The target is a bacterial Pleckstrin homology domain-containing protein.

Target sequence: MAYVKYKELTKYFNFNKEIEIKELPKYVLDYVNDNEKIYKAYKTKRDKAVFTDKRMILFDVSVLSTVKKIHIIPYKSISTAAISFKPTKSSIFISFDSGYQMRLDFINQNADSKTELRKLYSKIMDSIL

Starting nanobody, numbered sequentially along its chain: QVQLQQSGGGLVQAGGSLRLSCAASGRTSNVYVVGWFRQAPGKEREFVGGIDFILDSTTYADSVRGRFTISRDDAKATVYLQMNSLKPEDTAVYYCATGSYYVRGLTADAFDIWGQGTQVTVSS

Computed backbone of the complex, before any changes:
């Protein structure tokens, strides 16, 4: 059984800002299946992230990356989650069925982006029920 | 929010042509795809064709390929369905549709916002 160490990824995958679907590069769109709905896309510290109706996809394949990885995290692998809001930073904490844990850090937050993040969190939680 | 207003349609003789219009209003930057559908009396709604603005591609149902063409006018936020060589079998209510979210592949899940429909009648 192979395990992914999500703690180390948390420190490198800060979600800097939401981006529009038309800003997504082709290599991102290539990993989104037909009939898969894109909820939100973000620019991260390392590359891009996409939240679909089935999974989150964390990209680390940009020219600047020395390790070319794409992490696919199905929502149905999530056991429990929590969200916290601080003045300029929000975090989603995820525990997986495997017992591994992950923290997603959303920086440069304001009232509007927190509202959008709360909506996304609700959609993700709907997918694990 | 996006709203779709349809226009065009009407009665035409077999072999004739019509152009349907589908004008988007509201947050038109969120119009990622437009699909055309039709429903004849007593039949299931069927896909006619569609355009994906993210992938810059068009797709047509086999029954209309070569006769129907989808085009757009970005300044008017309008998509057109040009219907040529019309047959009585093309008689239906035609709908344009788009989606609240981008769904790749012009599949049924891509479309949750619908125009009001317009009647097309092709006489023999």
């Amino acid at each position: 059984m192979a395990y992914v160490k999500y703690k180390e990824l948390t420190k490198y995958f800060n979600f800097n800002k939401e981006i529009e679907i038309k800003e997504l590069p082709k290599y991102v769109l290539d990993y989104v299946n037909d009939n898969e709905k894109i909820y939100k896309a973000y620019k991260t510290k390392r590359d891009k992230a996409v939240f679909t109706d089935k999974r989150m996809i964390l990209f680390d394949v940009s020219v600047l990356s020395t390790v070319k990885k794409i992490h696919i995290i199905p929502y149905k692998s999530i056991s429990t989650a929590a969200i916290s809001f601080k003045p300029t930073k929000s975090s989603i904490f995820i525990s997986f069925d495997s017992g591994y844990q992950m923290r997603l850090d959303f920086i440069n937050q304001n009232a509007d982006s927190k509202t959008e993040l709360r909506k996304l969190y609700s959609k993700i939680m709907d997918s694990i029920l | 929010q996006v709203q779709l207003q349809q226009s065009g349609g009407g009665l035409v003789q077999a072999g004739g042509s019509l152009r349907l219009s589908c004008a988007a209003s509201g947050r038109t930057s969120n119009v990622y795809v437009v699909g055309w559908f039709r429903q004849a009396p007593g039949k299931e709604r069927e896909f006619v064709g569609g355009i994906d603005f993210i992938l810059d591609s068009t797709t047509y149902a086999d029954s209309v390929r070569g006769r129907f063409t989808i085009s757009r006018d970005d300044a008017k936020a309008t998509v057109y369905l040009q219907m040529n060589s019309l047959k009585p079998e093309d008689t239906a209510v035609y709908y344009c549709a788009t989606g609240s979210y981008y769904v790749r592949g012009l599949t049924a899940d891509a479309f949750d916002i619908w125009g009001q429909g317009t009647q097309v009648t092709v006489s023999s």

All structures and changes in binding described here are computed predictions, not measurements.

## Round 1

After Y102F, R104Q and D109Q in CDR3, how well does the nanobody bind?

Probably far less well, so the starting design remains the current lead. There, binder Y102 rests against target I21 and pairs backbones with I38. Binder R104 forms a salt bridge with target D34, and binder D109 hydrogen-bonds to target N35. The variant cannot be placed reliably on the target, and no single swap can be blamed.

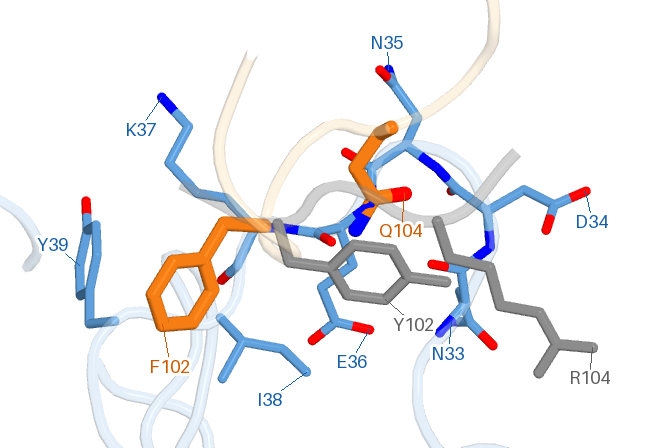
R104Q and Y102F overlaid on the earlier pose near target N33 to Y39, with old side chains gray, new ones orange and target residues blue. These views use one predicted model apiece and draw its polar contacts as dashes; the description keeps to bonds found in a majority of the models.

## Round 2

Would you expect N30S in CDR1 and S57T in CDR2 to loosen the binder's hold?

No, the predicted hold is about the same, and the current lead stays. Neither position touches the target steadily, before or after. The hydrogen bond from binder D109 to target N35 disappears at little apparent cost.

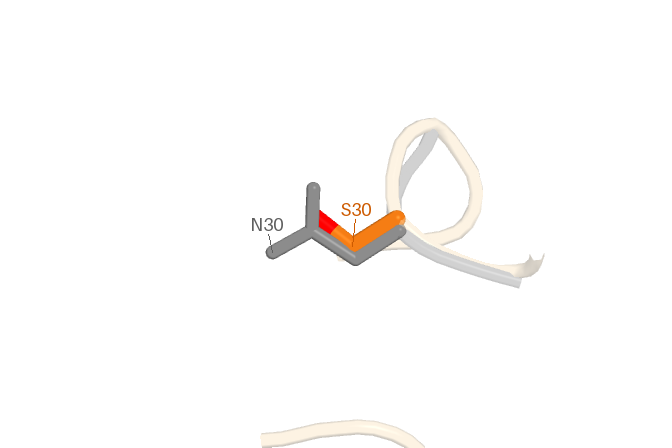
N30S, with no target residue near enough to draw.

## Round 3

What is the expected outcome of Y102Q, R104N and D109H in CDR3?

Probably much weaker binding, so the swaps are dropped. No dependable bound structure emerges. Losing the aromatic ring beside target I21 and the positive charge facing target D34 may both contribute.

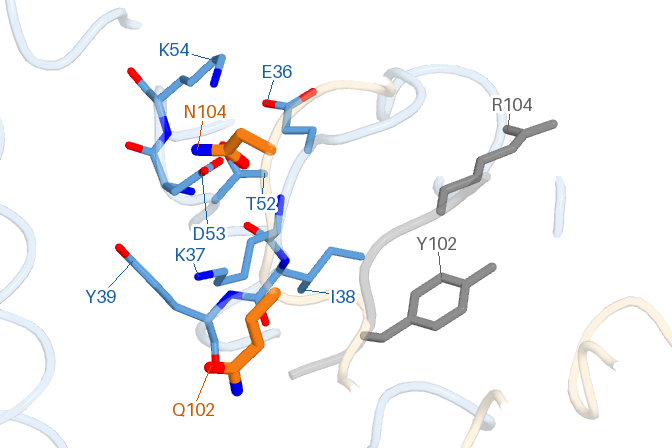
R104N and Y102Q overlaid on the earlier pose, with target E36 to Y39 and T52 to K54.

## Round 4

With I54V and T58I in CDR2 and R104K in CDR3, how well does the nanobody bind?

Probably better, and this becomes the current lead. Binder K104 gives up arginine's salt bridge to target D34 but hydrogen-bonds to the backbone of V32 as well as L29, and adds a backbone pairing with E36. Lysine's compact charged tip may suit the backbone carbonyls there.

Binder residue 54 shifts from target I21 and K22 to L29, while binder S29 and V31 gain backbone hydrogen bonds to target K22. Binder residue 58 has no steady contact either way. The credit belongs to the swaps as a group.

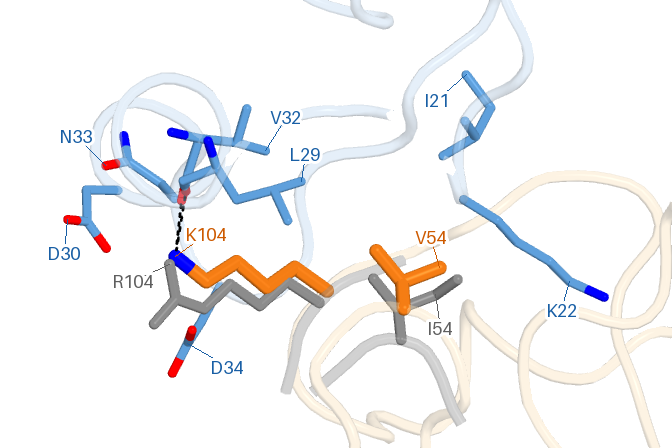
R104K and I54V among target I21, K22, L29, V32 and D34.

## Round 5

Should Y102F, A110F and D112E in CDR3 loosen the hold?

Yes, it is predicted to loosen greatly, and the current lead stands. Binder F102 keeps tyrosine's contacts with target I21 and I38. Binder F110 newly lies against target N35 and K37, and binder E112 just grazes that lysine. However, binder T107 loses target N35, and binder K104 loses its backbone bond to target E36. Those losses or the missing tyrosine hydroxyl may matter, but the contacts do not clearly explain so large a drop.

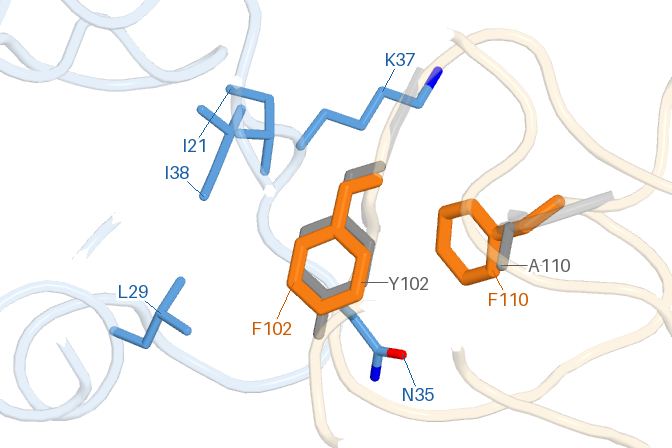
Y102F and A110F with target I21, L29, N35, K37 and I38.

## Round 6

What is likely to come of F53N in CDR2 and Y102S in CDR3?

Probably a steep loss of binding, so neither is kept. The variant has no trustworthy placement. Binder F53 only brushes target K22, so the likelier cause is at binder position 102, where serine is too small to cover target I21 and I38 as tyrosine does.

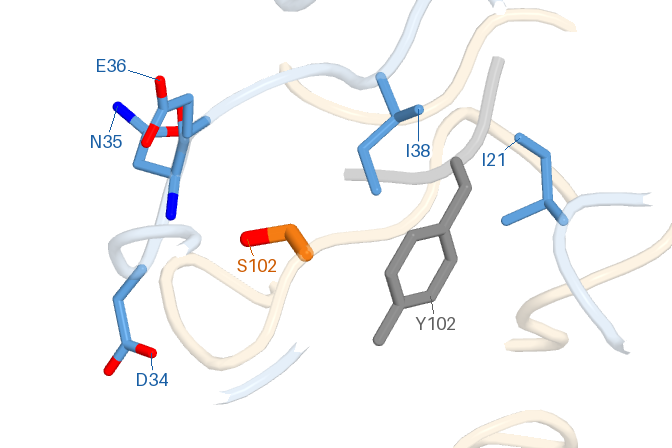
Y102S overlaid on the earlier pose, near target I21, D34 to E36 and I38.

## Round 7

After Y102V and V103H in CDR3, how well does the binder hold on?

Probably far less well, leaving the current lead in place. Binder Y102 covers target I21 and I38, and binder V103 sits against target N35 and K37. Shrinking the first while making the second larger and more polar may spoil the fit, though the new contacts are too uncertain to read.

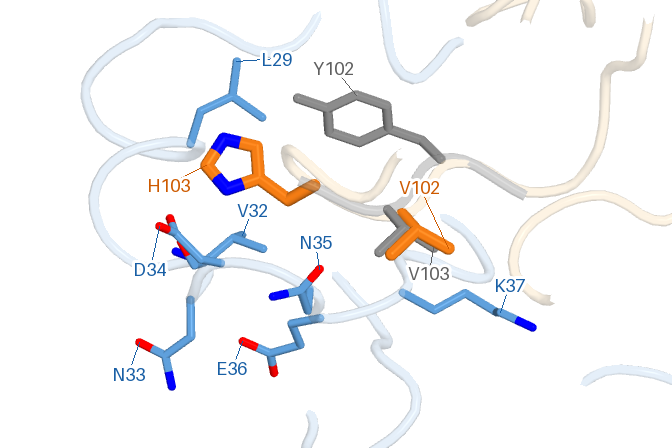
V103H and Y102V with target L29 and V32 to K37.

## Round 8

Would Y101R, Y102F and D109S in CDR3 weaken the grip?

Yes, the modelled grip is far weaker, and the swaps are set aside. Binder Y101 lies against target K37 and Y39 and hydrogen-bonds to K123, so arginine may be repelled by those lysines. Binder D109's bond to target N35 is also at stake. Without a reliable bound structure, the cause stays open.

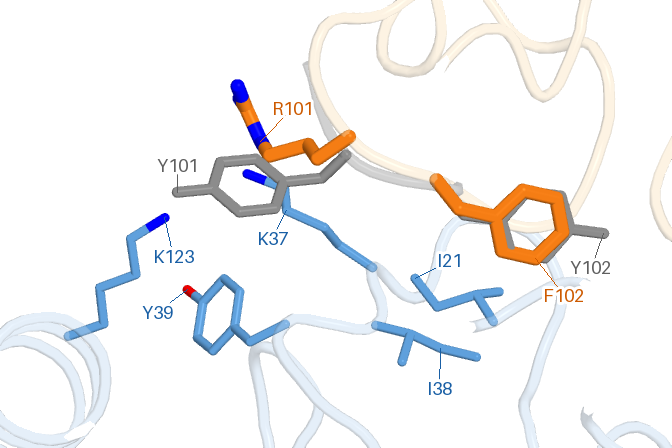
Y102F and Y101R with target I21, K37, I38, Y39 and K123.

## Round 9

What outcome is expected from G99P, G105S and L106Y in CDR3?

Probably improved binding, and all three join the current lead. Binder G105 hardly reaches target D34, whereas S105 pairs backbones with it and nestles against D34 and N35. Binder K104 also gains a backbone bond to target D34 and loses one to N35. Binder positions 99 and 106 still have no steady contact. Replacing two flexible glycines may also steady the loop, but no swap is tested alone.

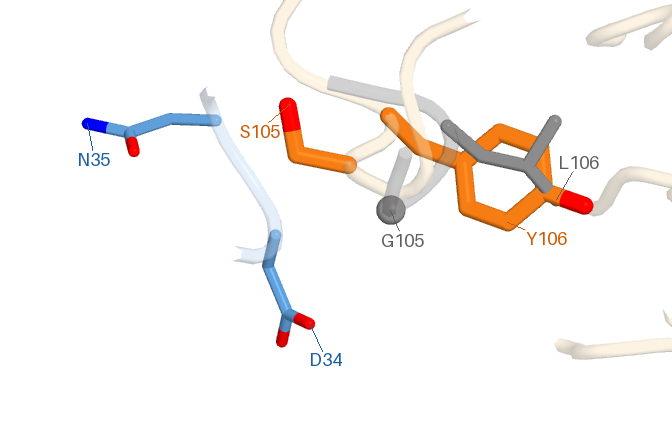
G105S and L106Y beside target D34 and N35.

## Round 10

Following Y101L, Y102F and V103N in CDR3, how well does the nanobody bind?

Probably much worse, so the current lead is unchanged. Leucine cannot reproduce binder Y101's hydrogen bond to target K123, phenylalanine lacks binder Y102's hydroxyl, and asparagine replaces a nonpolar neighbor of target N35. No convincing complex is predicted, so their effects cannot be separated.

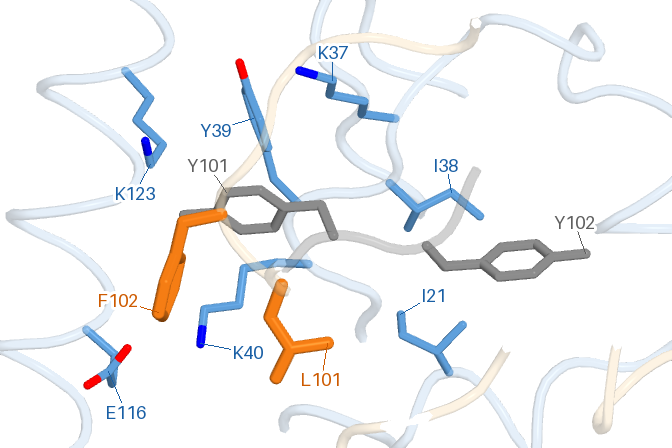
Y101L and Y102F overlaid on the earlier pose, near target I21, K37 to K40 and K123.

## Round 11

Would you expect Y101R and S105I in CDR3 to loosen the hold?

Yes, the computed hold loosens sharply, and both are discarded. Binder I105 retains serine's contacts with target D34 and N35. Binder R101 still touches target Y39 but loses tyrosine's contacts with K37 and K123, including the hydrogen bond. This suggests Y101R is the main problem, perhaps because it brings positive charge near those lysines.

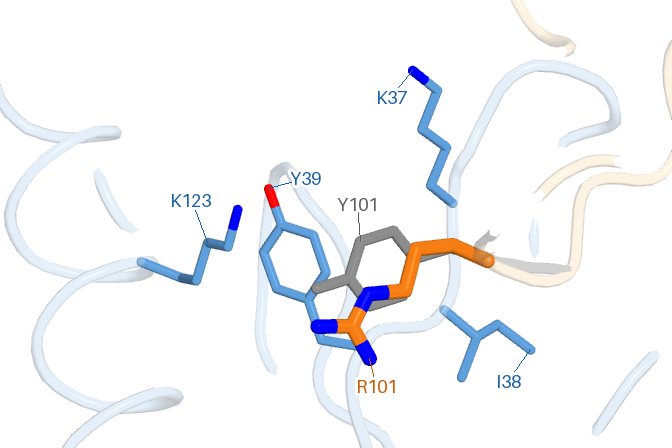
Y101R with target K37, I38, Y39 and K123.

## Round 12

What should follow from Y32S in CDR1 with Y102K and K104M in CDR3?

Probably greatly diminished binding, so none carries forward. The variant's position on the target is uncertain. It lacks both rings that meet target I21, and methionine cannot supply binder K104's hydrogen bonds to the backbone of target L29 and V32. Any of these losses could matter.

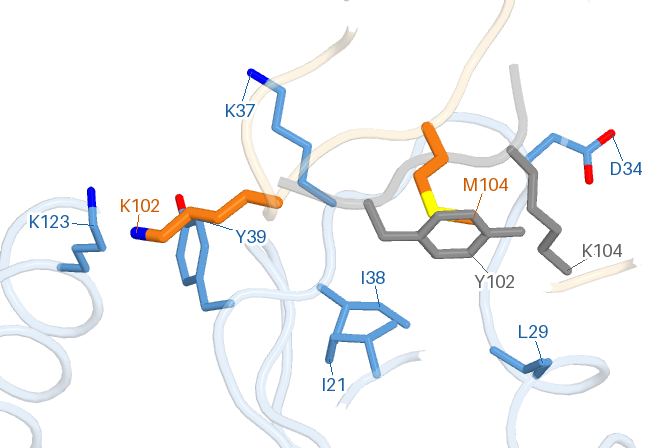
Y102K and K104M overlaid on the earlier pose, near target I21, L29, D34 and I38.

## Round 13

After A110F and D112E in CDR3, how well does the nanobody bind?

Probably better, making this the current lead. Binder A110 only skims target K37, while the larger F110 presses against both N35 and K37. Binder D112 has no steady contact, but glutamate, one carbon longer, forms a salt bridge with target K37.

The same pair accompanies Y102F in round 5. That casts suspicion on Y102F there, although the round 9 swaps have since changed the surrounding loop.

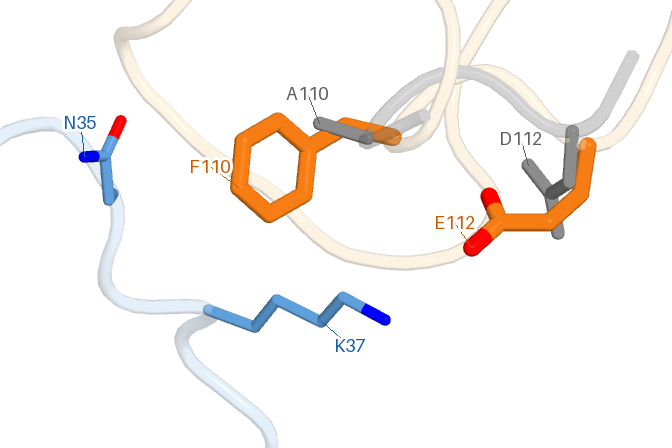
A110F and D112E beside target N35 and K37.

## Round 14

Are V54Q and L55F in CDR2, with Y101H in CDR3, likely to loosen the hold?

Yes, it is predicted to be far looser, and the current lead stays. Binder V54 fits against target K22 and L29, whereas polar Q54 only brushes I21 and K22. Binder Y32 also loses target K22. Binder residue 55 still meets target L29, and binder H101 keeps touching target Y39 and hydrogen-bonds to K123. Poorer packing around binder position 54 is therefore a plausible, unproven cause.

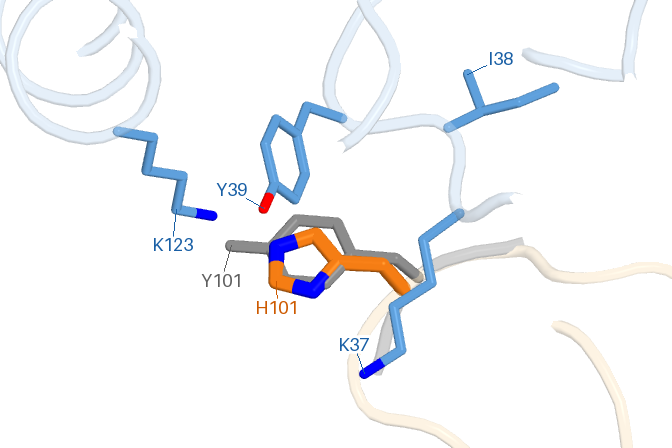
Y101H with target K37, I38, Y39 and K123.

## Round 15

What is the expected effect of P99G, V103T and K104R in CDR3?

Probably diminished binding, so the swaps are not kept. Binder T103 trades valine's packing against target N35 for hydrogen bonds to the backbone of D34 and E36. Binder R104 keeps lysine's contacts and adds a salt bridge to target D34. These added bonds do not explain the decline. Binder V54 does lose target L29, and glycine may make CDR3 floppier.

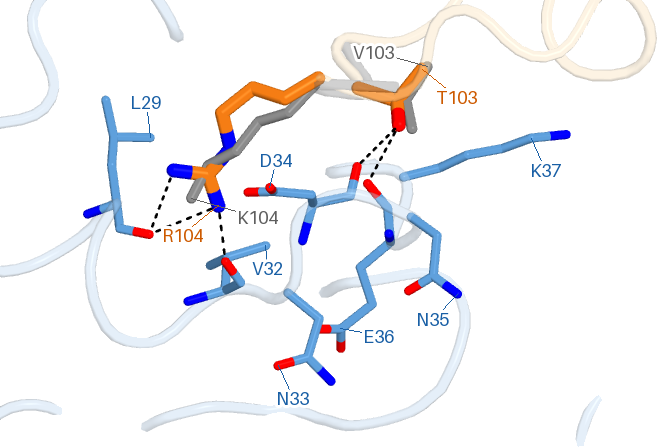
K104R and V103T with target L29 and V32 to K37.

## Round 16

With V31F in CDR1 and Y102N and F110M in CDR3, how well does the nanobody bind?

Probably far less well, and the current lead is retained. The swaps remove the ring against target I21 and I38 and the one against N35 and K37. They also add bulk where binder V31's backbone bonds to target K22. No reliable arrangement is found to show which matters most.

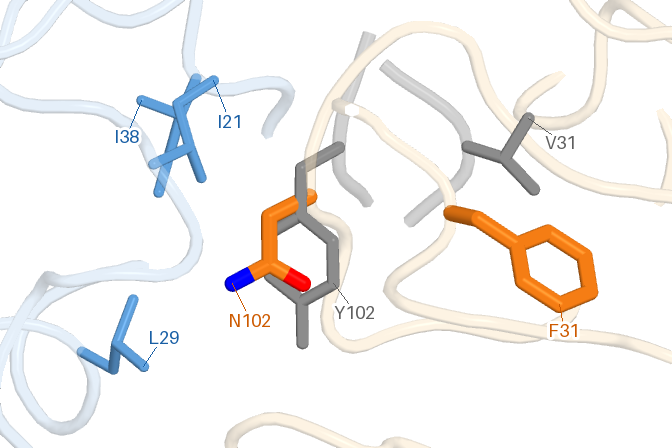
Y102N and V31F overlaid on the earlier pose, near target I21, L29 and I38.

## What does this target want from a binder?

The best design is that of round 13, predicted to bind far better than the start, with a confidently modelled interface. It carries I54V, T58I, G99P, R104K, G105S, L106Y, A110F and D112E.

Final sequence: QVQLQQSGGGLVQAGGSLRLSCAASGRTSNVYVVGWFRQAPGKEREFVGGIDFVLDSITYADSVRGRFTISRDDAKATVYLQMNSLKPEDTAVYYCATPSYYVKSYTADFFEIWGQGTQVTVSS

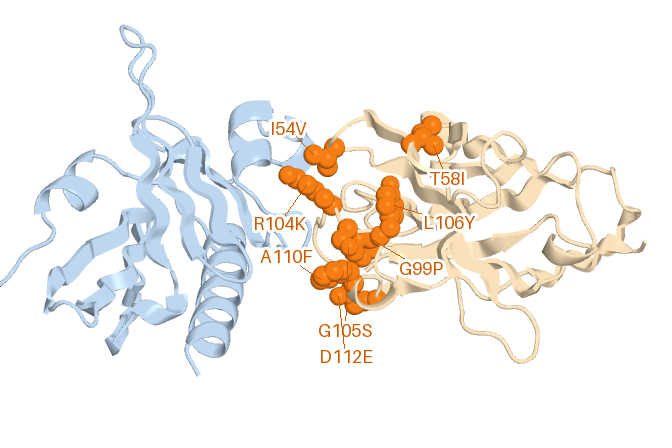
The whole final complex, with the target pale blue, the binder pale orange and side chains changed from the start as orange spheres.

The predictions favor a CDR3 that hydrogen-bonds to the target's backbone from L29 to I38. On the binder, they favor tyrosine at 101 against target Y39 and K123, and tyrosine at 102 against target I21 and I38. Valine at 103, lysine at 104 and serine at 105 then follow the target loop around D34 and N35. An aromatic ring at binder 110 and glutamate at 112 together engage target K37. Outside CDR3, binder Y32, V54 and L55 supply largely nonpolar packing against the target's helical residues I21, K22 and L29.

The predictions disfavor replacing either CDR3 tyrosine at 101 or 102, even with phenylalanine at 102. They also disfavor variants with an uncharged residue at binder 104 or a polar one at 54 or 103. Because every swap comes with others, these preferences are firmer for the combinations than for any single position.